Q: What is the starting design, and how does it sit on its target?

A: It is a 68-residue minibinder against Ant19, from Streptomyces.

Target: MTDNLAAQSPSTSGDAEAAAEVVRRIWAQVLEVSPDSVDVHHSDFFEMGGYSLLALQAIGRILAEYGVDEVEAVEWEGELLNRLFENATPMTQAEFLAEKGCGTPSAANSTHV

Starting binder: SNNERRKAELEKKAAELMRRIEKLKARIRELAAEGSDDAKAEIQELIPQVHALLIEHMDPMLEIKALN

Predicted complex (target, then binder):
């Protein structure tokens, strides 16, 4: 019997993948680089020329993309910044969004509704 | 040494900023629980203050990381 290695939550896995693409696009916009130059697993926001203001700007755009309520966003911004400080990749932010159950972004990528 | 003194100074600054951030966030939670139009307006004034402190807080934390 082959193992069922897809035991991870399907909605959470799909959310992380969708979130990583959102984060990559927004990082590219904020850093003024091509999205193709942003590797979701390895690119470091601060090594690419990011700094504290740009980090918060990127986080704000990401949370707005997901329609996060302003009061909840204030709680999440600090944790997103802390995680970025620890590991400054787009996937780190995408994994946080998936953990919070944000789903697909409201703006562009809903193909089923 | 100068690095040890600088690190201690940065840690003190980061701790003060975090205390101010948490105080503002606690006030925002109180206002959100109240839910009045006046409370919502005050939240809108506090949010940019939290953002400014978060930006300030990252700078000493990044420098502390570089000294370690």
């Amino acid at each position: 019997m082959t193992d069922n290695l897809a035991a991870q939550s399907p909605s959470t896995s799909g959310d992380a993948e969708a979130a990583a693409e959102v984060v990559r696009r927004i990082w590219a916009q904020v850093l003024e680089v091509s999205p193709d130059s942003v590797d979701v697993h390895h690119s470091d926001f601060f090594e690419m020329g990011g700094y504290s203001l740009l980090a918060l700007q990127a986080i704000g755009r990401i949370l707005a993309e997901y329609g996060v309520d302003e009061v909840e966003a204030v709680e999440w911004e600090g944790e997103l910044l802390n995680r970025l400080f620890e590991n400054a990749t787009p996937m780190t932010q995408a994994e946080f969004l998936a953990e919070k159950g944000c789903g697909t972004p409201s703006a562009a990528n809903s193909t089923h509704v | 040494s100068n690095n040890e003194r600088r690190k201690a100074e940065l840690e003190k600054k980061a701790a003060e900023l975090m205390r101010r951030i948490e105080k503002l966030k606690a006030r925002i939670r109180e206002l959100a629980a109240e839910g009045s139009d006046d409370a919502k307006a005050e939240i809108q004034e506090l949010i940019p203050q939290v953002h400014a402190l978060l930006i300030e807080h990252m700078d000493p934390m990044l420098e502390i990381k570089a000294l370690n």

All structures and binding effects described here are computed predictions, not measurements.

The binder lays two helices against a helical surface of Ant19. From the first, Lys25 and Arg29 form salt bridges with target Glu75, while Ile28 and Ala32 rest on target Val71. The second runs from the target's Glu70, Val71 and Val74, past Leu56 and Leu81, to Phe46 and Phe85. Along it, binder Gln44 hydrogen-bonds to Glu70, His51 to Glu77, and Lys65 to the backbone of Phe85.

Q: Round one makes the binder mutation Ile47Arg. What happens?

A: It comes out behind the starting design, our reference, in the prediction. Isoleucine in this second-helix position lies against target Glu70 and Val74. Arginine keeps those contacts and adds salt bridges to Glu70 and Glu77. Perhaps the charge pairs cannot repay the cost of confining a long, charged side chain beside a valine.

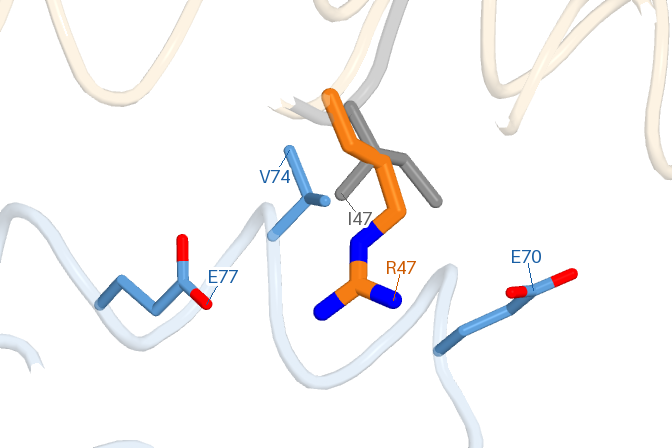
Ile47Arg near target Glu70, Val74 and Glu77, with the old side chain gray, the new one orange and the target's residues blue. Each close-up shows one of several predicted models, with close polar atoms joined by dashes; the text follows the consensus of the predictions, so the two can differ.

Q: What about Ile55Leu, two turns along?

A: The prediction puts it level with the reference, which stays. Leucine covers target Ser52, Leu53 and Leu56 as isoleucine does, though binder Met58 loses touch with target Phe46. This mostly nonpolar patch seems to accept either shape.

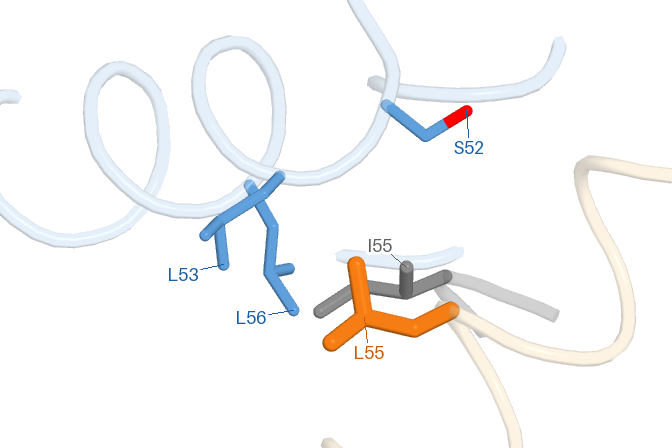
Ile55Leu with target Ser52, Leu53 and Leu56.

Q: And Met61Leu, toward the end of that helix?

A: It also draws even and is not kept. Both hydrophobic side chains lean on the ring of target Phe85, and binder Met58 again slips off target Phe46.

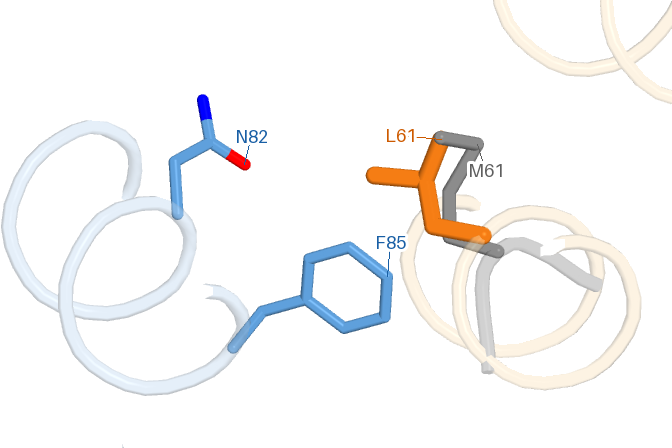
Met61Leu beside target Asn82 and Phe85.

Q: How does Lys25Asp/Leu54Ala fare?

A: It comes out far behind in the prediction, with no reliable bound arrangement. In the reference, Lys25 lies across target Val74 and pairs with Glu75, while Leu54 meets target Leu81. Aspartate would bring like charges together and alanine would remove hydrophobic bulk, but their effects cannot be separated.

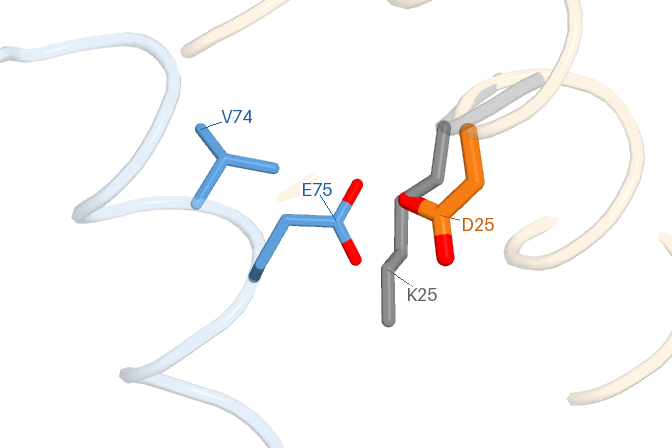
Lys25Asp near target Val74 and Glu75, with the variant laid onto the earlier design's pose.

Q: What does Arg29Lys/Lys65Gly do?

A: The pair lands behind the reference. Lysine at 29 stays positive but fails to hold arginine's salt bridge to target Glu75. Glycine at 65 gives up both the packing and the backbone hydrogen bond at target Phe85, and it suits helices poorly. Either mutation could be responsible.

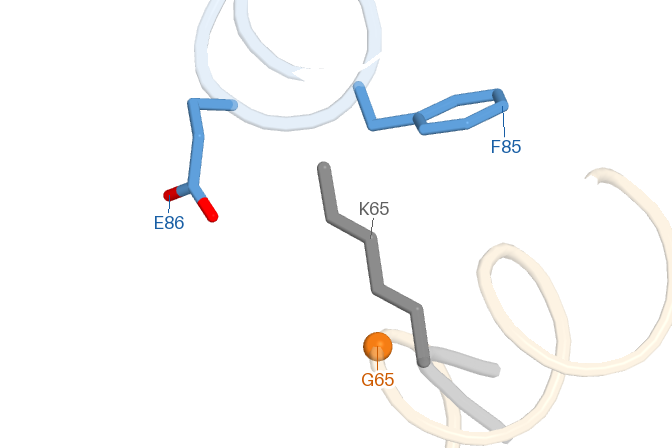
Lys65Gly near target Phe85 and Glu86.

Q: Where does Asp59Asn end up?

A: Level in the prediction, so the reference stands. Aspartate only grazes target Ser52, whereas neutral asparagine hydrogen-bonds to it. Meanwhile, binder Lys65 loses its bond to the target's Phe85 backbone, which may offset the gain.

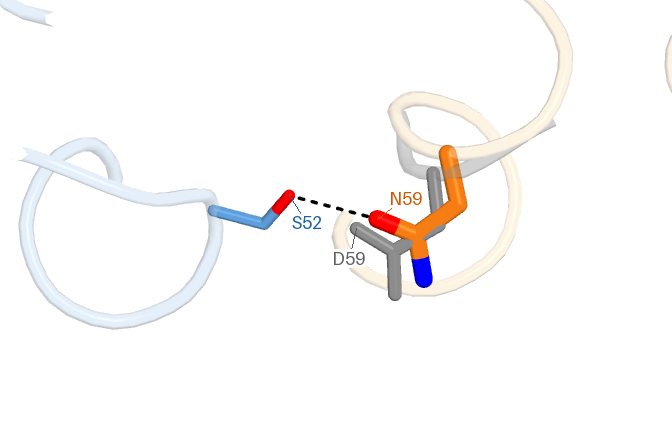
Asp59Asn with target Ser52.

Q: What comes of His57Trp?

A: It comes out ahead in the prediction and becomes the reference. Histidine here on the second helix has no lasting hold on the target, while tryptophan reaches target Leu81 and Asn82. Its broad ring probably extends the buried surface at the edge of the interface.

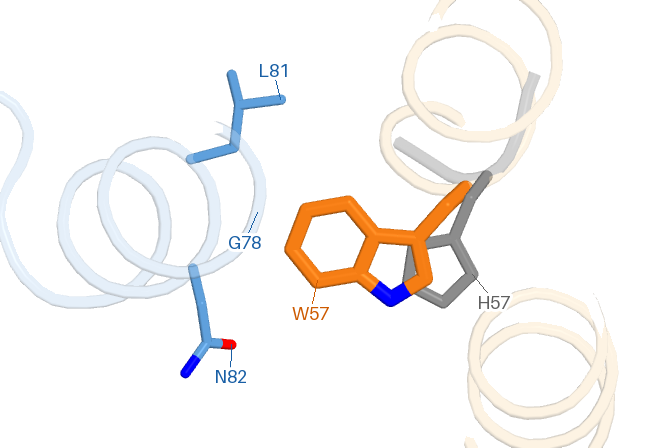
His57Trp beside target Gly78, Leu81 and Asn82.

Q: With Trp57 in place, what about Ile47Leu/His51Ile?

A: That variant falls far behind. Leucine at 47 still meets target Glu70 and Val74. Isoleucine at 51, however, only brushes target Leu56 and Glu77, where histidine sits against both and hydrogen-bonds to the glutamate. Leaving that carboxylate without its partner is a plausible cost, though leucine's different shape may also matter.

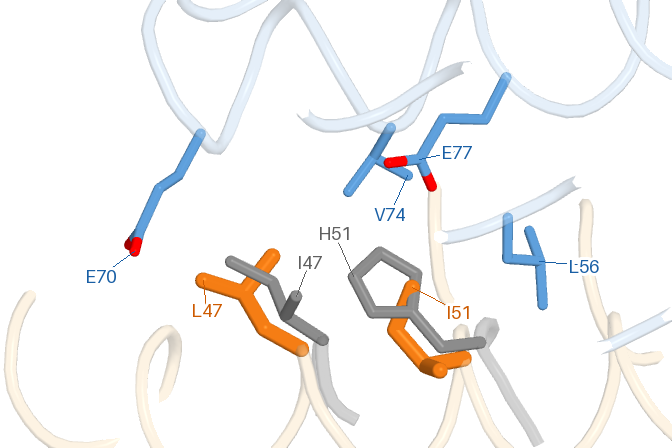
Ile47Leu/His51Ile with target Leu56, Glu70, Val74 and Glu77.

Q: How does Trp57Lys compare?

A: The prediction places it behind. Lysine loses tryptophan's contact with target Leu81 and scarcely reaches Asn82. Together with the histidine result, this suggests the position benefits from a large, mostly nonpolar surface.

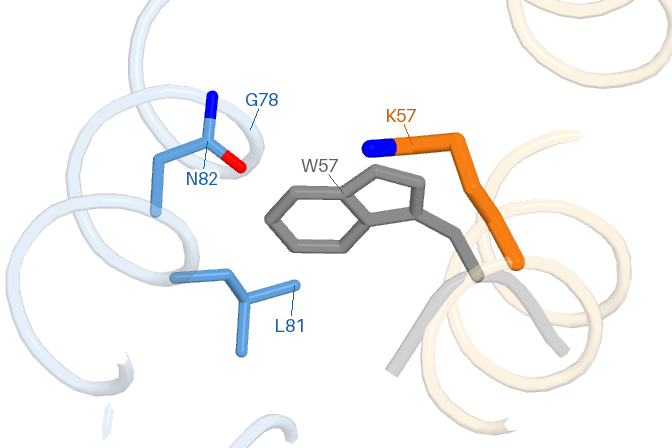
Trp57Lys near target Gly78, Leu81 and Asn82.

Q: On the first helix, what does Ile28Asp do?

A: It comes out far behind, and the modeled complex has no dependable placement. Isoleucine rests on target Val71. Aspartate would set a charge against that nonpolar side chain, on an already acidic stretch of the target, and might also disturb the binder's own packing.

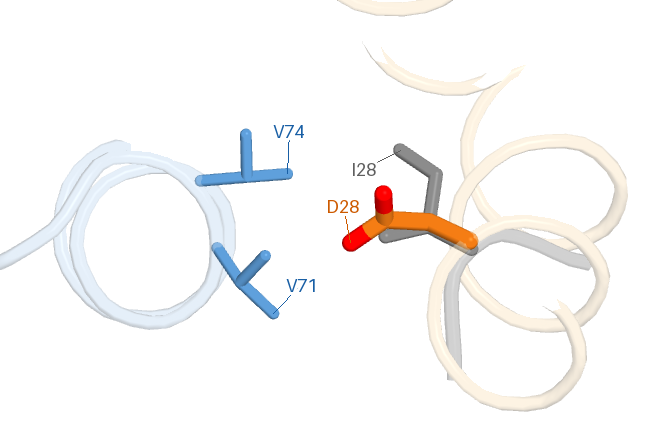
Ile28Asp near target Val71 and Val74.

Q: And Ile47Val?

A: It ties with the reference and is not carried forward. Valine is one carbon smaller but similarly branched, and it retains the contacts with target Glu70 and Val74.

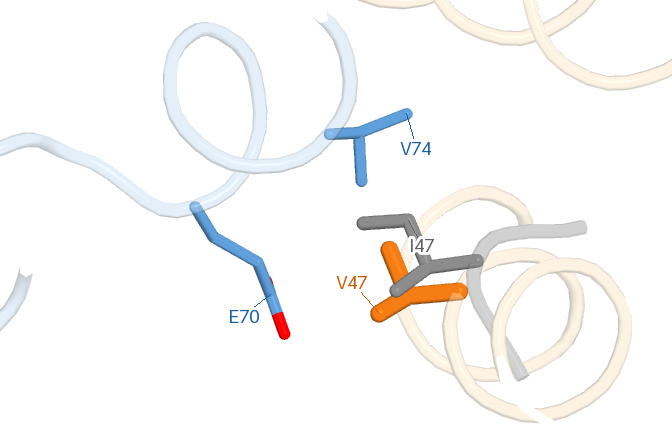
Ile47Val with target Glu70 and Val74.

Q: What about Ile47Ala?

A: In the prediction it trails by a wide margin. Alanine hardly reaches target Glu70 or Val74, probably leaving a gap. Taken with valine and arginine, this points to a need for moderate nonpolar bulk at 47.

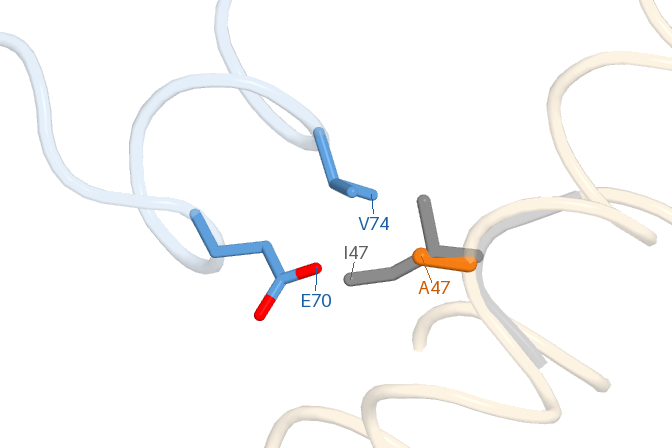
Ile47Ala with target Glu70 and Val74.

Q: How does Lys65Met do?

A: It comes out even, leaving the reference unchanged. In this design Lys65 simply lies against target Phe85, and methionine does likewise. That contact apparently needs no charge.

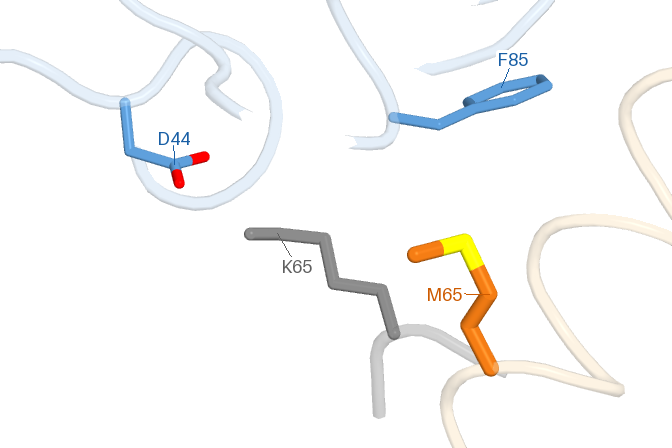
Lys65Met near target Asp44 and Phe85.

Q: And Met61Lys?

A: This one moves ahead in the prediction, and Lys61 joins Trp57 in the reference. Both methionine and lysine lie against target Phe85, so the contacts do not explain the gain. Lysine may suit a partly exposed site, offering its carbon chain to the ring and its charge to water.

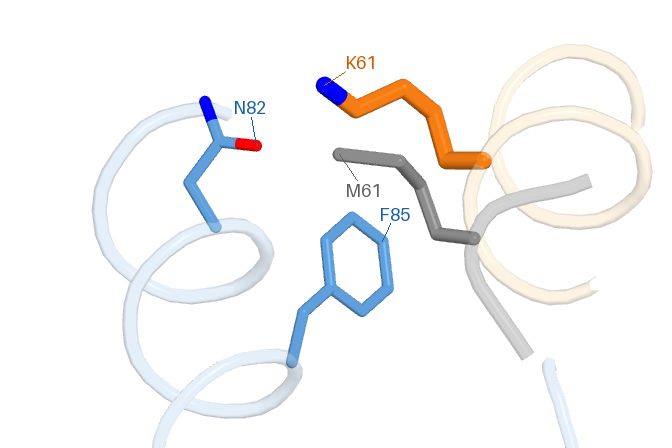
Met61Lys beside target Asn82 and Phe85.

Q: What follows from Gln44Arg/Lys61Arg?

A: The prediction shows no real change, so neither is kept. Arginine at 44 loses glutamine's hydrogen bond to target Glu70 and finds no stable replacement. Arginine at 61 stays on target Phe85 and adds a hydrogen bond to Asn82, while binder Leu54 gains contact with target Glu77. Gains and losses may cancel.

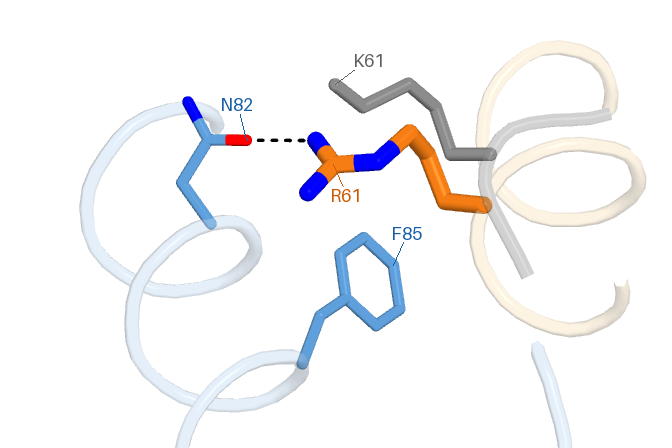
Lys61Arg with target Asn82 and Phe85.

Q: What happens with Lys25Ala/His51Ala?

A: It comes out behind. The alanines forfeit the salt bridge to target Glu75 and the hydrogen bond to Glu77, along with most packing against Val74, Glu75 and Leu56. Binder Ile28 takes over contact with target Val74 from Ile47, and Met58 leaves target Phe46. This round cannot divide the cost between the two mutations.

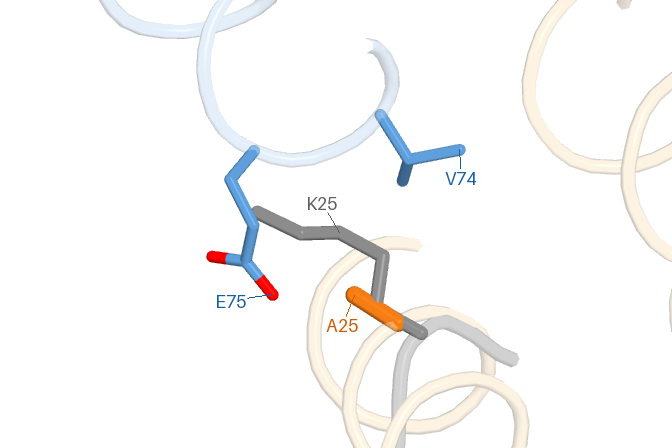
Lys25Ala near target Val74 and Glu75.

Q: And Ile21Val/Pro60Thr, one on each helix?

A: Together they come out ahead in the prediction, and both enter the reference. Neither position makes sustained contact with the target before or after, and binder Trp57 even loses a contact with target Phe85, so the contacts offer no explanation. Replacing proline could relieve strain in the second helix, but neither mutation is tested alone.

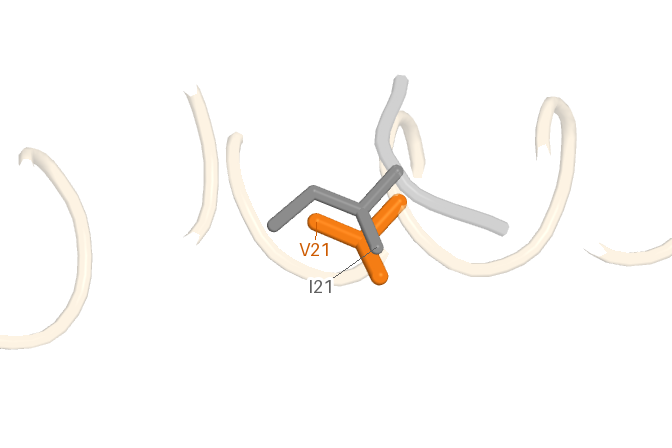
Ile21Val, with no target residue close enough to be drawn.

Q: How does His51Asn/Ile55Phe fare?

A: It drops far behind the reference. The shorter asparagine loses histidine's hydrogen bond to target Glu77 and its contact with Leu56. Phenylalanine keeps isoleucine's contacts with target Leu53 and Leu56 and also reaches Ser52, while binder Lys65 comes off target Phe85. The lost bond, crowding by the ring, or both may be at fault.

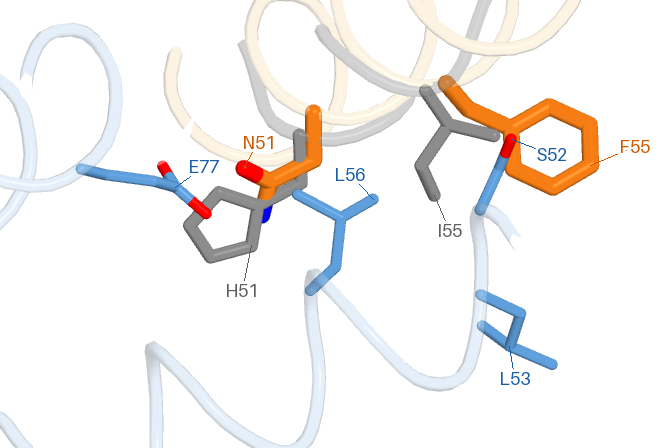
His51Asn/Ile55Phe with target Ser52, Leu53, Leu56 and Glu77.

Q: What about Lys25Ala by itself?

A: The prediction has it behind, and the reference holds. The salt bridge to target Glu75 disappears, alanine only skims Val74 and Glu75, and binder Ile28 again replaces Ile47 against Val74. Lys25 thus matters in its own right, probably through both its charge and its reach.

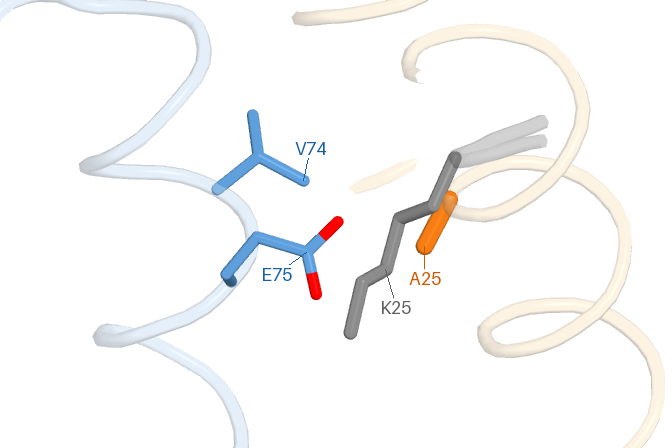
Lys25Ala with target Val74 and Glu75.

Q: Which design is best overall?

A: The one carrying Ile21Val/His57Trp/Pro60Thr/Met61Lys. It comes out far ahead of the start in the prediction, with a confidently modeled interface.

Its sequence: SNNERRKAELEKKAAELMRRVEKLKARIRELAAEGSDDAKAEIQELIPQVHALLIEWMDTKLEIKALN

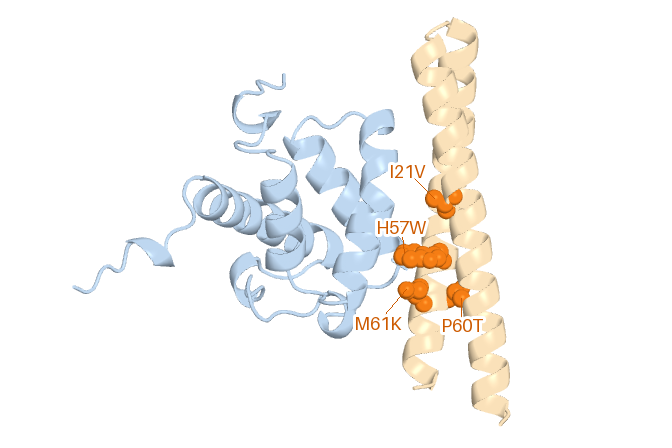
The whole final complex, with the target pale blue, the binder pale orange and the side chains that differ from the start as orange spheres.

Q: So what does this target want from a binder?

A: The predictions favor nonpolar packing along its helices, with partners for the nearby glutamates. On the binder's first helix, that means long, positive side chains facing target Glu75: Lys25, and probably Arg29. On the second, it means isoleucine or valine at 47 against target Val74, and isoleucine or leucine at 55 against Leu53 and Leu56. His51 appears worth keeping for its bond to target Glu77, although it is only ever changed alongside another residue.

Further along, binder Leu54 and Met58 cover target Leu81, and tryptophan is favored at 57, near target Asn82. Target Phe85 takes long side chains, with lysine preferred to methionine at 61 and either acceptable at 65. Away from the interface, Val21 and Thr60 are favored as a pair.

The predictions argue against aspartate at 28, alanine at 25, alanine or arginine at 47, and lysine at 57. An added salt bridge or hydrogen bond does not by itself ensure better predicted binding.